Engineer: The target is a carboxypeptidase regulatory-like domain-containing protein from Planctomycetia.

Target sequence: MSRMFAWSAAASVLFAAGCGDGSSDGLDRKTVYGKVTLDGVPLTKGVITLDPAEGQAGAVGSGGTIIDGAYSIDRAQGPTPGKYKVSIRSAGGDAPQEKAAPGMPPRKPAPDPIPKQYNAESTLTADVGSGGSTEANFALTTK

Starting minibinder: SEEELIRYYPREFRRVARKMRREARKKKGMSLRVEIDPEKGRVTIELVHKGKKREVVFPFAPGIMYAHFETFKDILRRFIKRD

Predicted starting complex, target first:
């Protein structure tokens, strides 16, 4: 019964495509990870995004989830090497969805406490190199 | 629940994408492509204007979807303002 299930194992091999390729879409994607604080406190839940900086033709940006002050953008979905504008938003109000009526959209969350200079009008940047991973940490302030 | 969020997220995301496409149409020749792939666990946003392409890929994360929606708007508005 062993290798006659090879097409099942071949399907498993397709899922475990970790043979040294950068990602499944043929792009040279990189891991980006780090920590995010707001006024010295780890950001409980949020979104971080890397949007290609102006003049970065061909660069592909990515986003990740911040949990308890830490984020990791996996290589399979990570950005390609380049320069990025970083945006950070809090997601602390997104969790409770049970009270929305059936078929209705979830309730709109509370306003984001993170200042717009870190998201809509971001001045944060990150350089993603050709190495396998990049660490980028952000200490944000409400002041 | 998470099951409800997984069903709800693509619908709400497409609704937000429709609003974003309306914003993008204000610029001649701008197009917006949105792809949601729950199986691969990713969402792709592609903006094209005058032969320039901007693409951002991020995880399919229904539990934080409103923060994702606001981020999508930030990226689009920044791209529109530059042109």
């Amino acid at each position: 019964m062993s290798r006659m299930f090879a097409w099942s194992a071949a399907a498993s091999v397709l899922f475990a495509a970790g043979c040294g390729d950068g990602s499944s879409d043929g792009l040279d994607r990189k891991t980006v990870y780090g920590k995010v604080t707001l006024d010295g406190v780890p950001l409980t839940k949020g979104v971080i995004t890397l949007d290609p900086a102006e003049g970065q033709a061909g660069a592909v940006g990515s986003g990740g989830t911040i949990i308890d002050g830490a984020y990791s953008i996996d290589r399979a979905q990570g950005p390609t090497p380049g320069k990025y504008k970083v945006s950070i938003r809090s997601a602390g109000g997104d969790a409770p969805q049970e009270k929305a009526a059936p078929g209705m959209p979830p309730r709109k969350p509370a306003p984001d406490p993170i200042p717009k200079q870190y998201n809509a009008e971001s001045t944060l940047t990150a350089d993603v190199g050709s190495g396998g991973s990049t660490e980028a940490n952000f200490a944000l302030t409400t002041k | 629940s998470e099951e409800e969020l997984i069903r709800y997220y693509p619908r709400e995301f497409r609704r937000v994408a429709r609003k974003m496409r309306r914003e993008a149409r204000k610029k001649k020749g701008m197009s917006l492509r949105v792809e949601i792939d729950p199986e691969k666990g990713r969402v792709t946003i592609e903006l094209v204007h005058k032969g320039k392409k901007r693409e951002v890929v991020f995880p399919f994360a229904p539990g934080i979807m409103y923060a994702h929606f606001e981020t999508f708007k930030d990226i689009l508005r920044r791209f529109i303002k530059r042109d």

Analyst: All structures and binding outcomes here are computed predictions, not measurements.

Engineer: The first round is Phe58Gln, in binder strand 3, where phenylalanine rests on target Gly63. What happens?

Analyst: The ranking hardly moves, so Phe58 stays. Glutamine only grazes target Val47, Thr49 and Gly63, apparently offering no advantage.

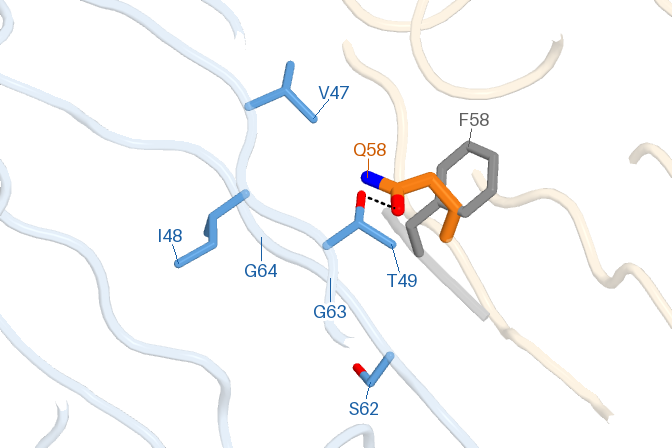
Phe58Gln near target Val47, Thr49 and Gly63, with the old side chain gray, the new one orange and target residues blue. These views use one predicted model apiece and draw its polar contacts as dashes; some don't hold up in repeat predictions, and the text doesn't count them.

Engineer: What about Ile64Thr? This binder loop residue touches target Thr65 and Ala91.

Analyst: The calculation favors it, and it joins the parent sequence. Threonine contacts target Val47 instead; a smaller, partly polar side chain may settle more easily here.

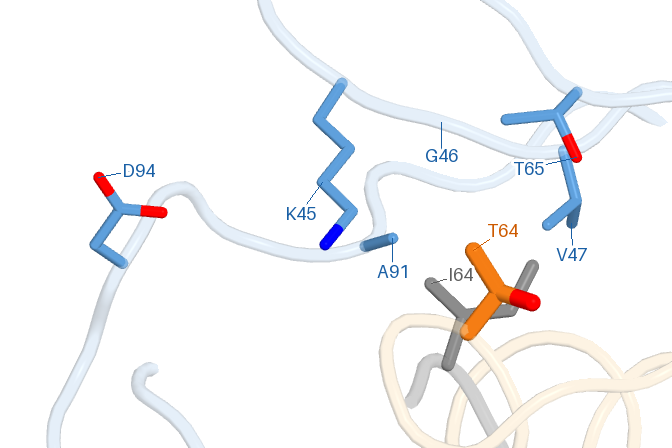
Ile64Thr near target Val47, Thr65 and Ala91.

Engineer: And Thr64Tyr, replacing that threonine against target Val47?

Analyst: The modelled interface improves, so Tyr64 carries forward. It spans target Lys45, Gly46, Val47, Thr65 and Ala91, while binder Phe58 and Ile75 gain contact with target Thr49. A broad ring probably covers these strands better than threonine or isoleucine.

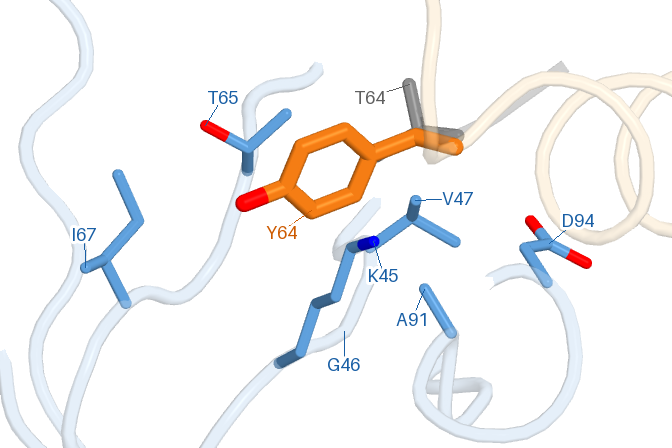
Thr64Tyr with target Lys45, Gly46, Val47, Thr65 and Ala91.

Engineer: Glu2Tyr changes a binder helix 1 residue with no stable target contact. How does it fare?

Analyst: It ranks about level and is not kept. Tyrosine finds no lasting partner either, which may explain the tie.

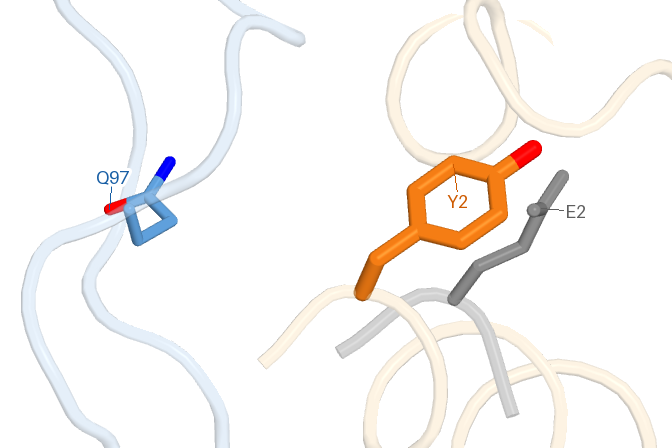
Glu2Tyr with target Gln97.

Engineer: In binder helix 2, Tyr66 lies against target Pro109. What does Tyr66Ile do?

Analyst: The calculation has no real preference, and Tyr66 remains. Isoleucine keeps that contact and adds packing and a backbone hydrogen bond with target Asp94, so the ring seems dispensable.

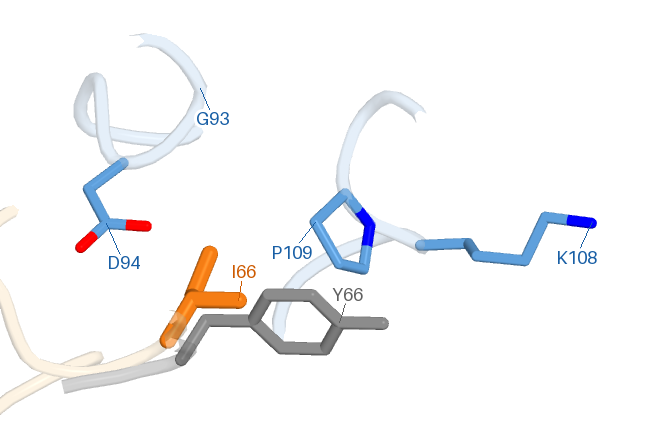
Tyr66Ile near target Asp94 and Pro109.

Engineer: And Pro59Asp, where proline in binder strand 3 sits on target Gly63 and Gly64?

Analyst: It is strongly disfavored. The binder shifts, and aspartate forms a salt bridge with target Arg29, close to the like-charged Asp25. Its backbone bonds to target Gly61 and Gly63, while binder Glu55 loses its bond to Gly61. Proline may help keep the paired strands aligned.

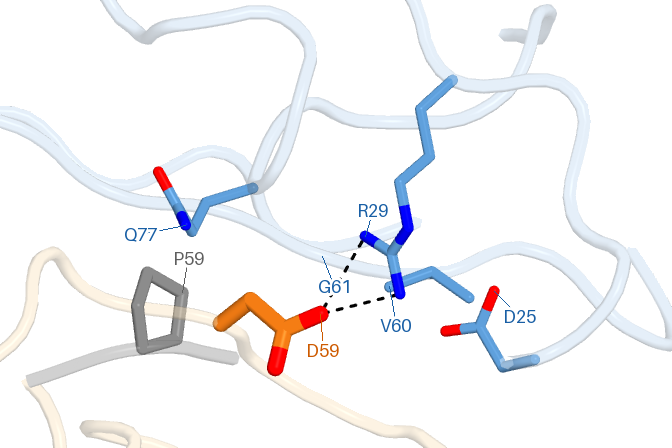
Pro59Asp near target Asp25, Arg29 and Gly61, with the old binder overlaid on the new pose.

Engineer: This round combines Tyr66Asp, Ile75Lys and Phe79Asn in binder helix 2. On the target, tyrosine touches Pro109, isoleucine Thr49 and Asp51, and phenylalanine Asp51 and Pro52. What results?

Analyst: The design ranks far worse. Lys75 makes a salt bridge with target Asp51, but Asp66 and Asn79 disengage and the binder moves. Lost hydrophobic packing is a plausible cause, though no single mutation can be blamed.

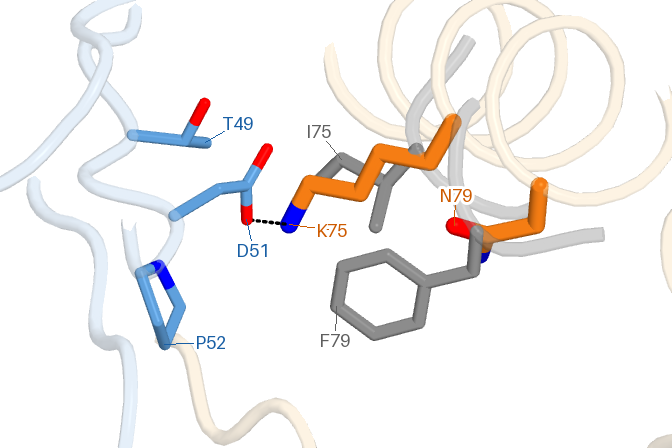
Ile75Lys and Phe79Asn with target Thr49, Asp51 and Pro52.

Engineer: How about Ala67Ile, at a helix 2 alanine that meets target Val47 and Ala91?

Analyst: By the model, binding becomes much less likely. Isoleucine also reaches target Gly46 and Ser90, but binder Lys53, Ile75 and Arg78 lose interactions. The extra bulk may wedge the surfaces apart.

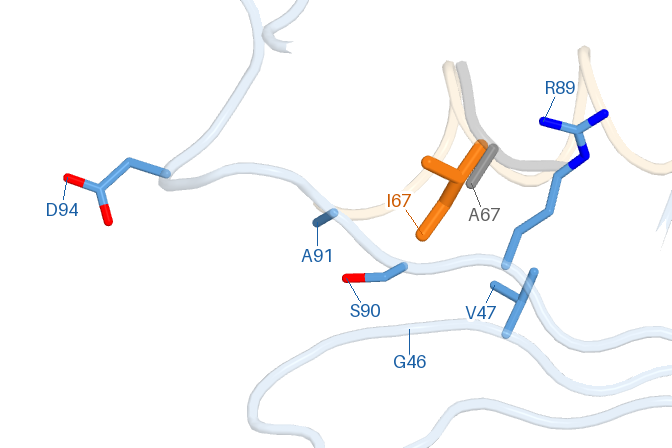
Ala67Ile among target Gly46, Val47, Ser90 and Ala91.

Engineer: Its binder neighbor His68 touches target Val47. What happens with His68Ile?

Analyst: The modelled interface deteriorates. Isoleucine still meets Val47, but the binder repositions, separating its Pro59 from target Gly63 and its Ile75 from target Thr49. A branched, nonpolar side chain may fit poorly here.

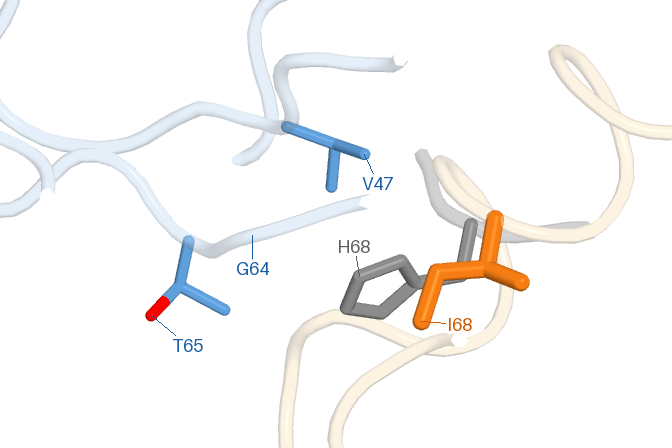
His68Ile beside target Val47, Gly64 and Thr65.

Engineer: And His68Gln, replacing the same histidine against target Val47?

Analyst: That roughly ties with the parent sequence, which is retained. Glutamine merely brushes Val47, suggesting that polarity or flexibility matters more here than close packing.

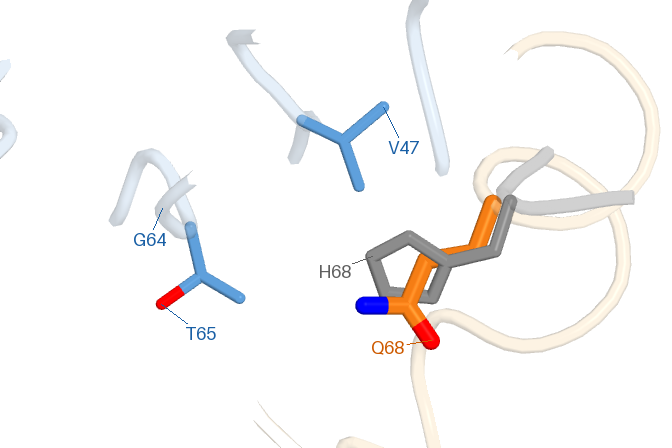
His68Gln beside target Val47, Gly64 and Thr65.

Engineer: Gly63 in the binder loop makes a backbone hydrogen bond to target Lys45. What about Gly63Ala?

Analyst: The ranking is essentially unchanged, and glycine stays. Alanine preserves the bond, so the loop seems to tolerate a methyl group.

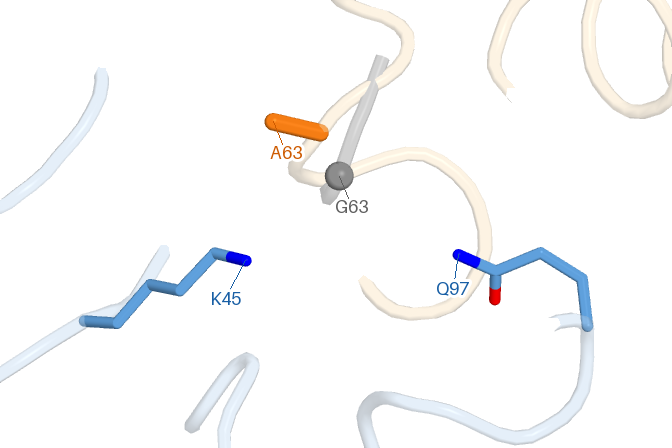
Gly63Ala with target Lys45 and Gln97.

Engineer: Next come Lys53Tyr, Met65Arg and Arg78Tyr together. Lys53, in strand 3, pairs its backbone with target Gly58. In helix 2, Met65 has no regular partner, while Arg78 forms a salt bridge with target Asp51, touches Lys85, and hydrogen-bonds to Ser87 and the backbones of Asn119 and Ala120. How do they fare?

Analyst: The calculation heavily disfavors the set. The pose changes, Tyr53 rests on target Val60, Arg65 stays unengaged, and Tyr78 only leans on target Asp51. Losing arginine's polar network may be costly, but this round cannot isolate it.

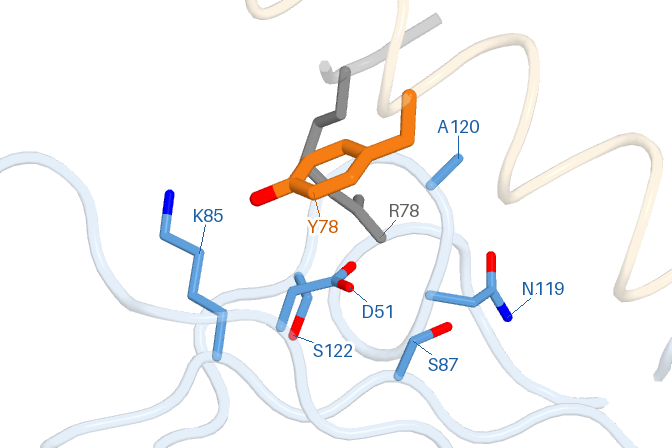
Arg78Tyr near target Asp51, Lys85, Ser87, Asn119 and Ala120.

Engineer: What if Arg78Pro alone replaces that arginine, with its network around target Asp51?

Analyst: It ranks far worse. Proline makes no lasting target contact and the binder shifts. It cannot supply the salt bridge and may also distort the helix.

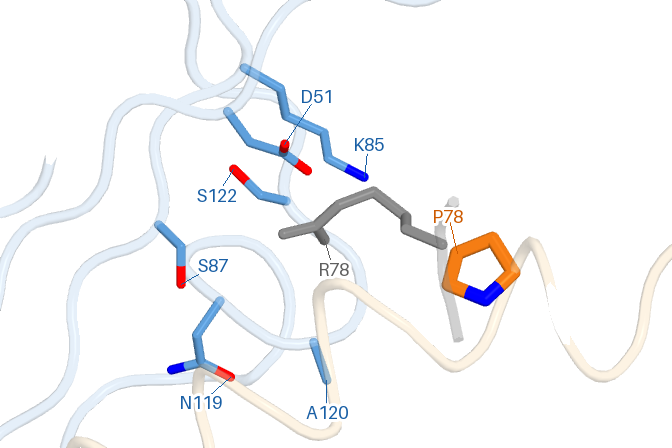
Arg78Pro near target Asp51, Lys85 and Ser87.

Engineer: And Arg78Glu, reversing the charge that touches target Asp51 and Lys85?

Analyst: This design is much less likely to bind, by the model. Glutamate pairs with Lys85 in an altered pose. Since glutamate suits helices, the common problem here is probably the loss of arginine's charge and hydrogen bonds.

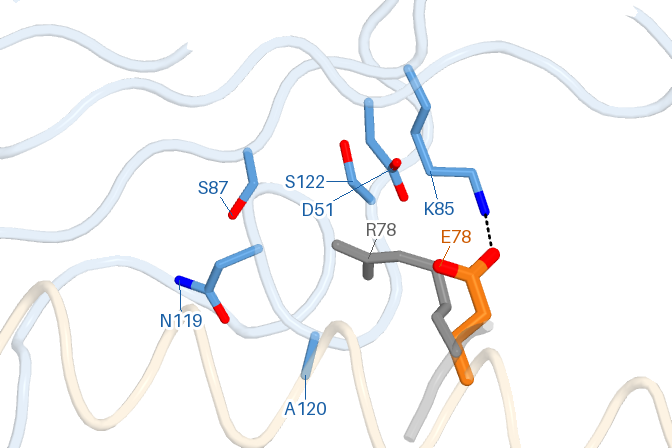
Arg78Glu near target Asp51 and Lys85.

Engineer: What about Glu55Gln in strand 3, with Glu70Gln and Ile75Arg in helix 2? Glu55 touches target Val60 and pairs with the Gly61 backbone, Glu70 meets target Arg89, and Ile75 covers target Thr49 and Asp51.

Analyst: The modelled interface deteriorates sharply. Gln55 keeps its backbone bond but leaves target Val60, and Gln70 still meets Arg89. Arg75 adds a salt bridge to target Asp51 and bonds to the Leu50 and Ser62 backbones, yet binder Val56, Phe58 and Arg78 lose packing. Arginine may crowd its neighbors, though either glutamine could contribute.

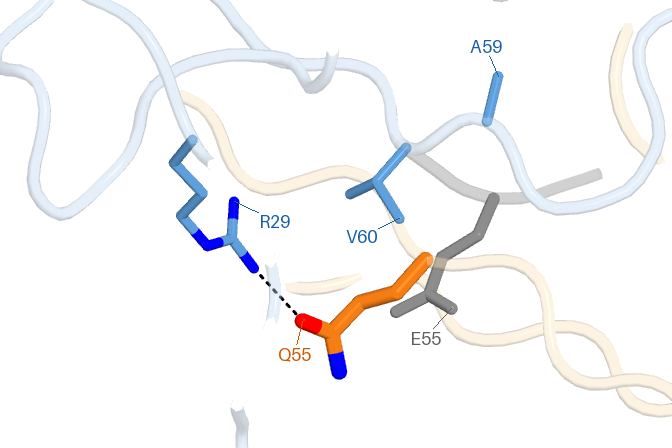
Glu55Gln with target Arg29, Ala59 and Val60.

Engineer: And Val57Thr in strand 3, with His68Glu and Arg82Glu in helix 2? On the target, valine pairs with the Gly61 backbone, histidine touches Val47, and arginine touches Glu54.

Analyst: The combination ranks better and becomes the parent sequence. Thr57 makes backbone bonds with both target Gly61 and Gly63, Glu68 keeps the Val47 contact, and binder Arg54 bonds to the target Pro52 backbone. However, Glu82 sits beside the target's like-charged Glu54, and binder Arg78 loses hydrogen bonds. Fuller strand pairing may help, but the contacts do not settle which mutation deserves credit.

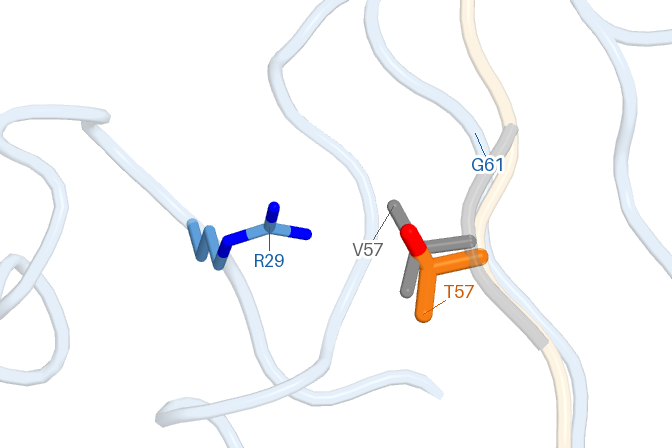
Val57Thr with target Arg29 and Gly61.

Engineer: Now take Tyr64Ile in the loop, with Met65Asp and Glu82Arg in helix 2. Tyrosine covers the patch around target Val47, methionine skims target Asp94, and glutamate adjoins target Glu54. What follows?

Analyst: The calculation strongly disfavors them. Ile64 reaches only target Lys45 and Ala91, Asp65 has no stable partner, and binder Gly63 loses its bond to Lys45. Arg82 gains a salt bridge with target Glu54. Losing the ring plausibly outweighs that, although the mutations are not separated.

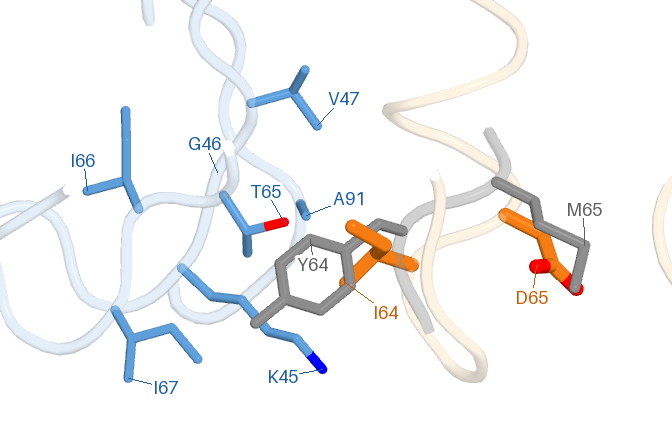
Tyr64Ile and Met65Asp with target Lys45, Val47, Thr65 and Ala91.

Engineer: Which design is best overall?

Analyst: The one carrying Val57Thr, Ile64Tyr, His68Glu and Arg82Glu. It ranks far better than the start, and its interface is predicted with confidence.

Its sequence: SEEELIRYYPREFRRVARKMRREARKKKGMSLRVEIDPEKGRVTIELVHKGKKREVTFPFAPGYMYAEFETFKDILRRFIKED

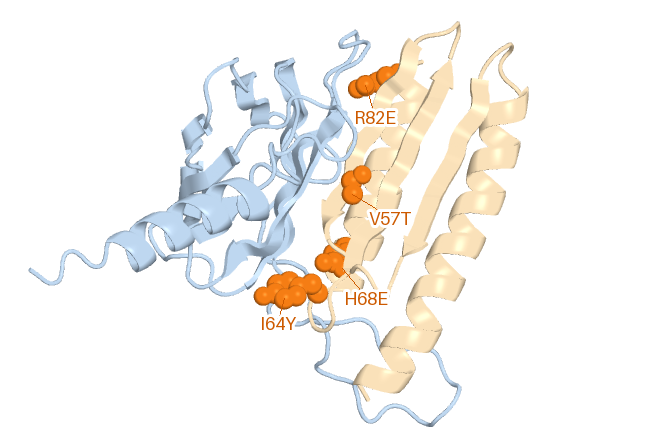
The final complex, with the target pale blue, the binder pale orange and side chains that differ from the start as orange spheres.

Engineer: What does this target want from a binder?

Analyst: The predictions favor a binder strand, residues 55 to 59, running along target Val60 to Gly64, with backbone hydrogen bonds from 55 and 57 and proline at 59. At binder position 64 they favor tyrosine, spread over the patch around target Val47.

In binder helix 2, they favor small alanine at 67, a polar residue at 68, and arginine at 78 facing target Asp51. Binder Asp74 pairs with target Arg89, though no round tests it. Hydrophobic residues at 75 and 79 also appear preferred, on evidence from combined mutations only.

The calculation disfavors aspartate at 59, isoleucine at 67 or 68, and replacing Arg78. It also argues against trading established packing or strand alignment for a new salt bridge.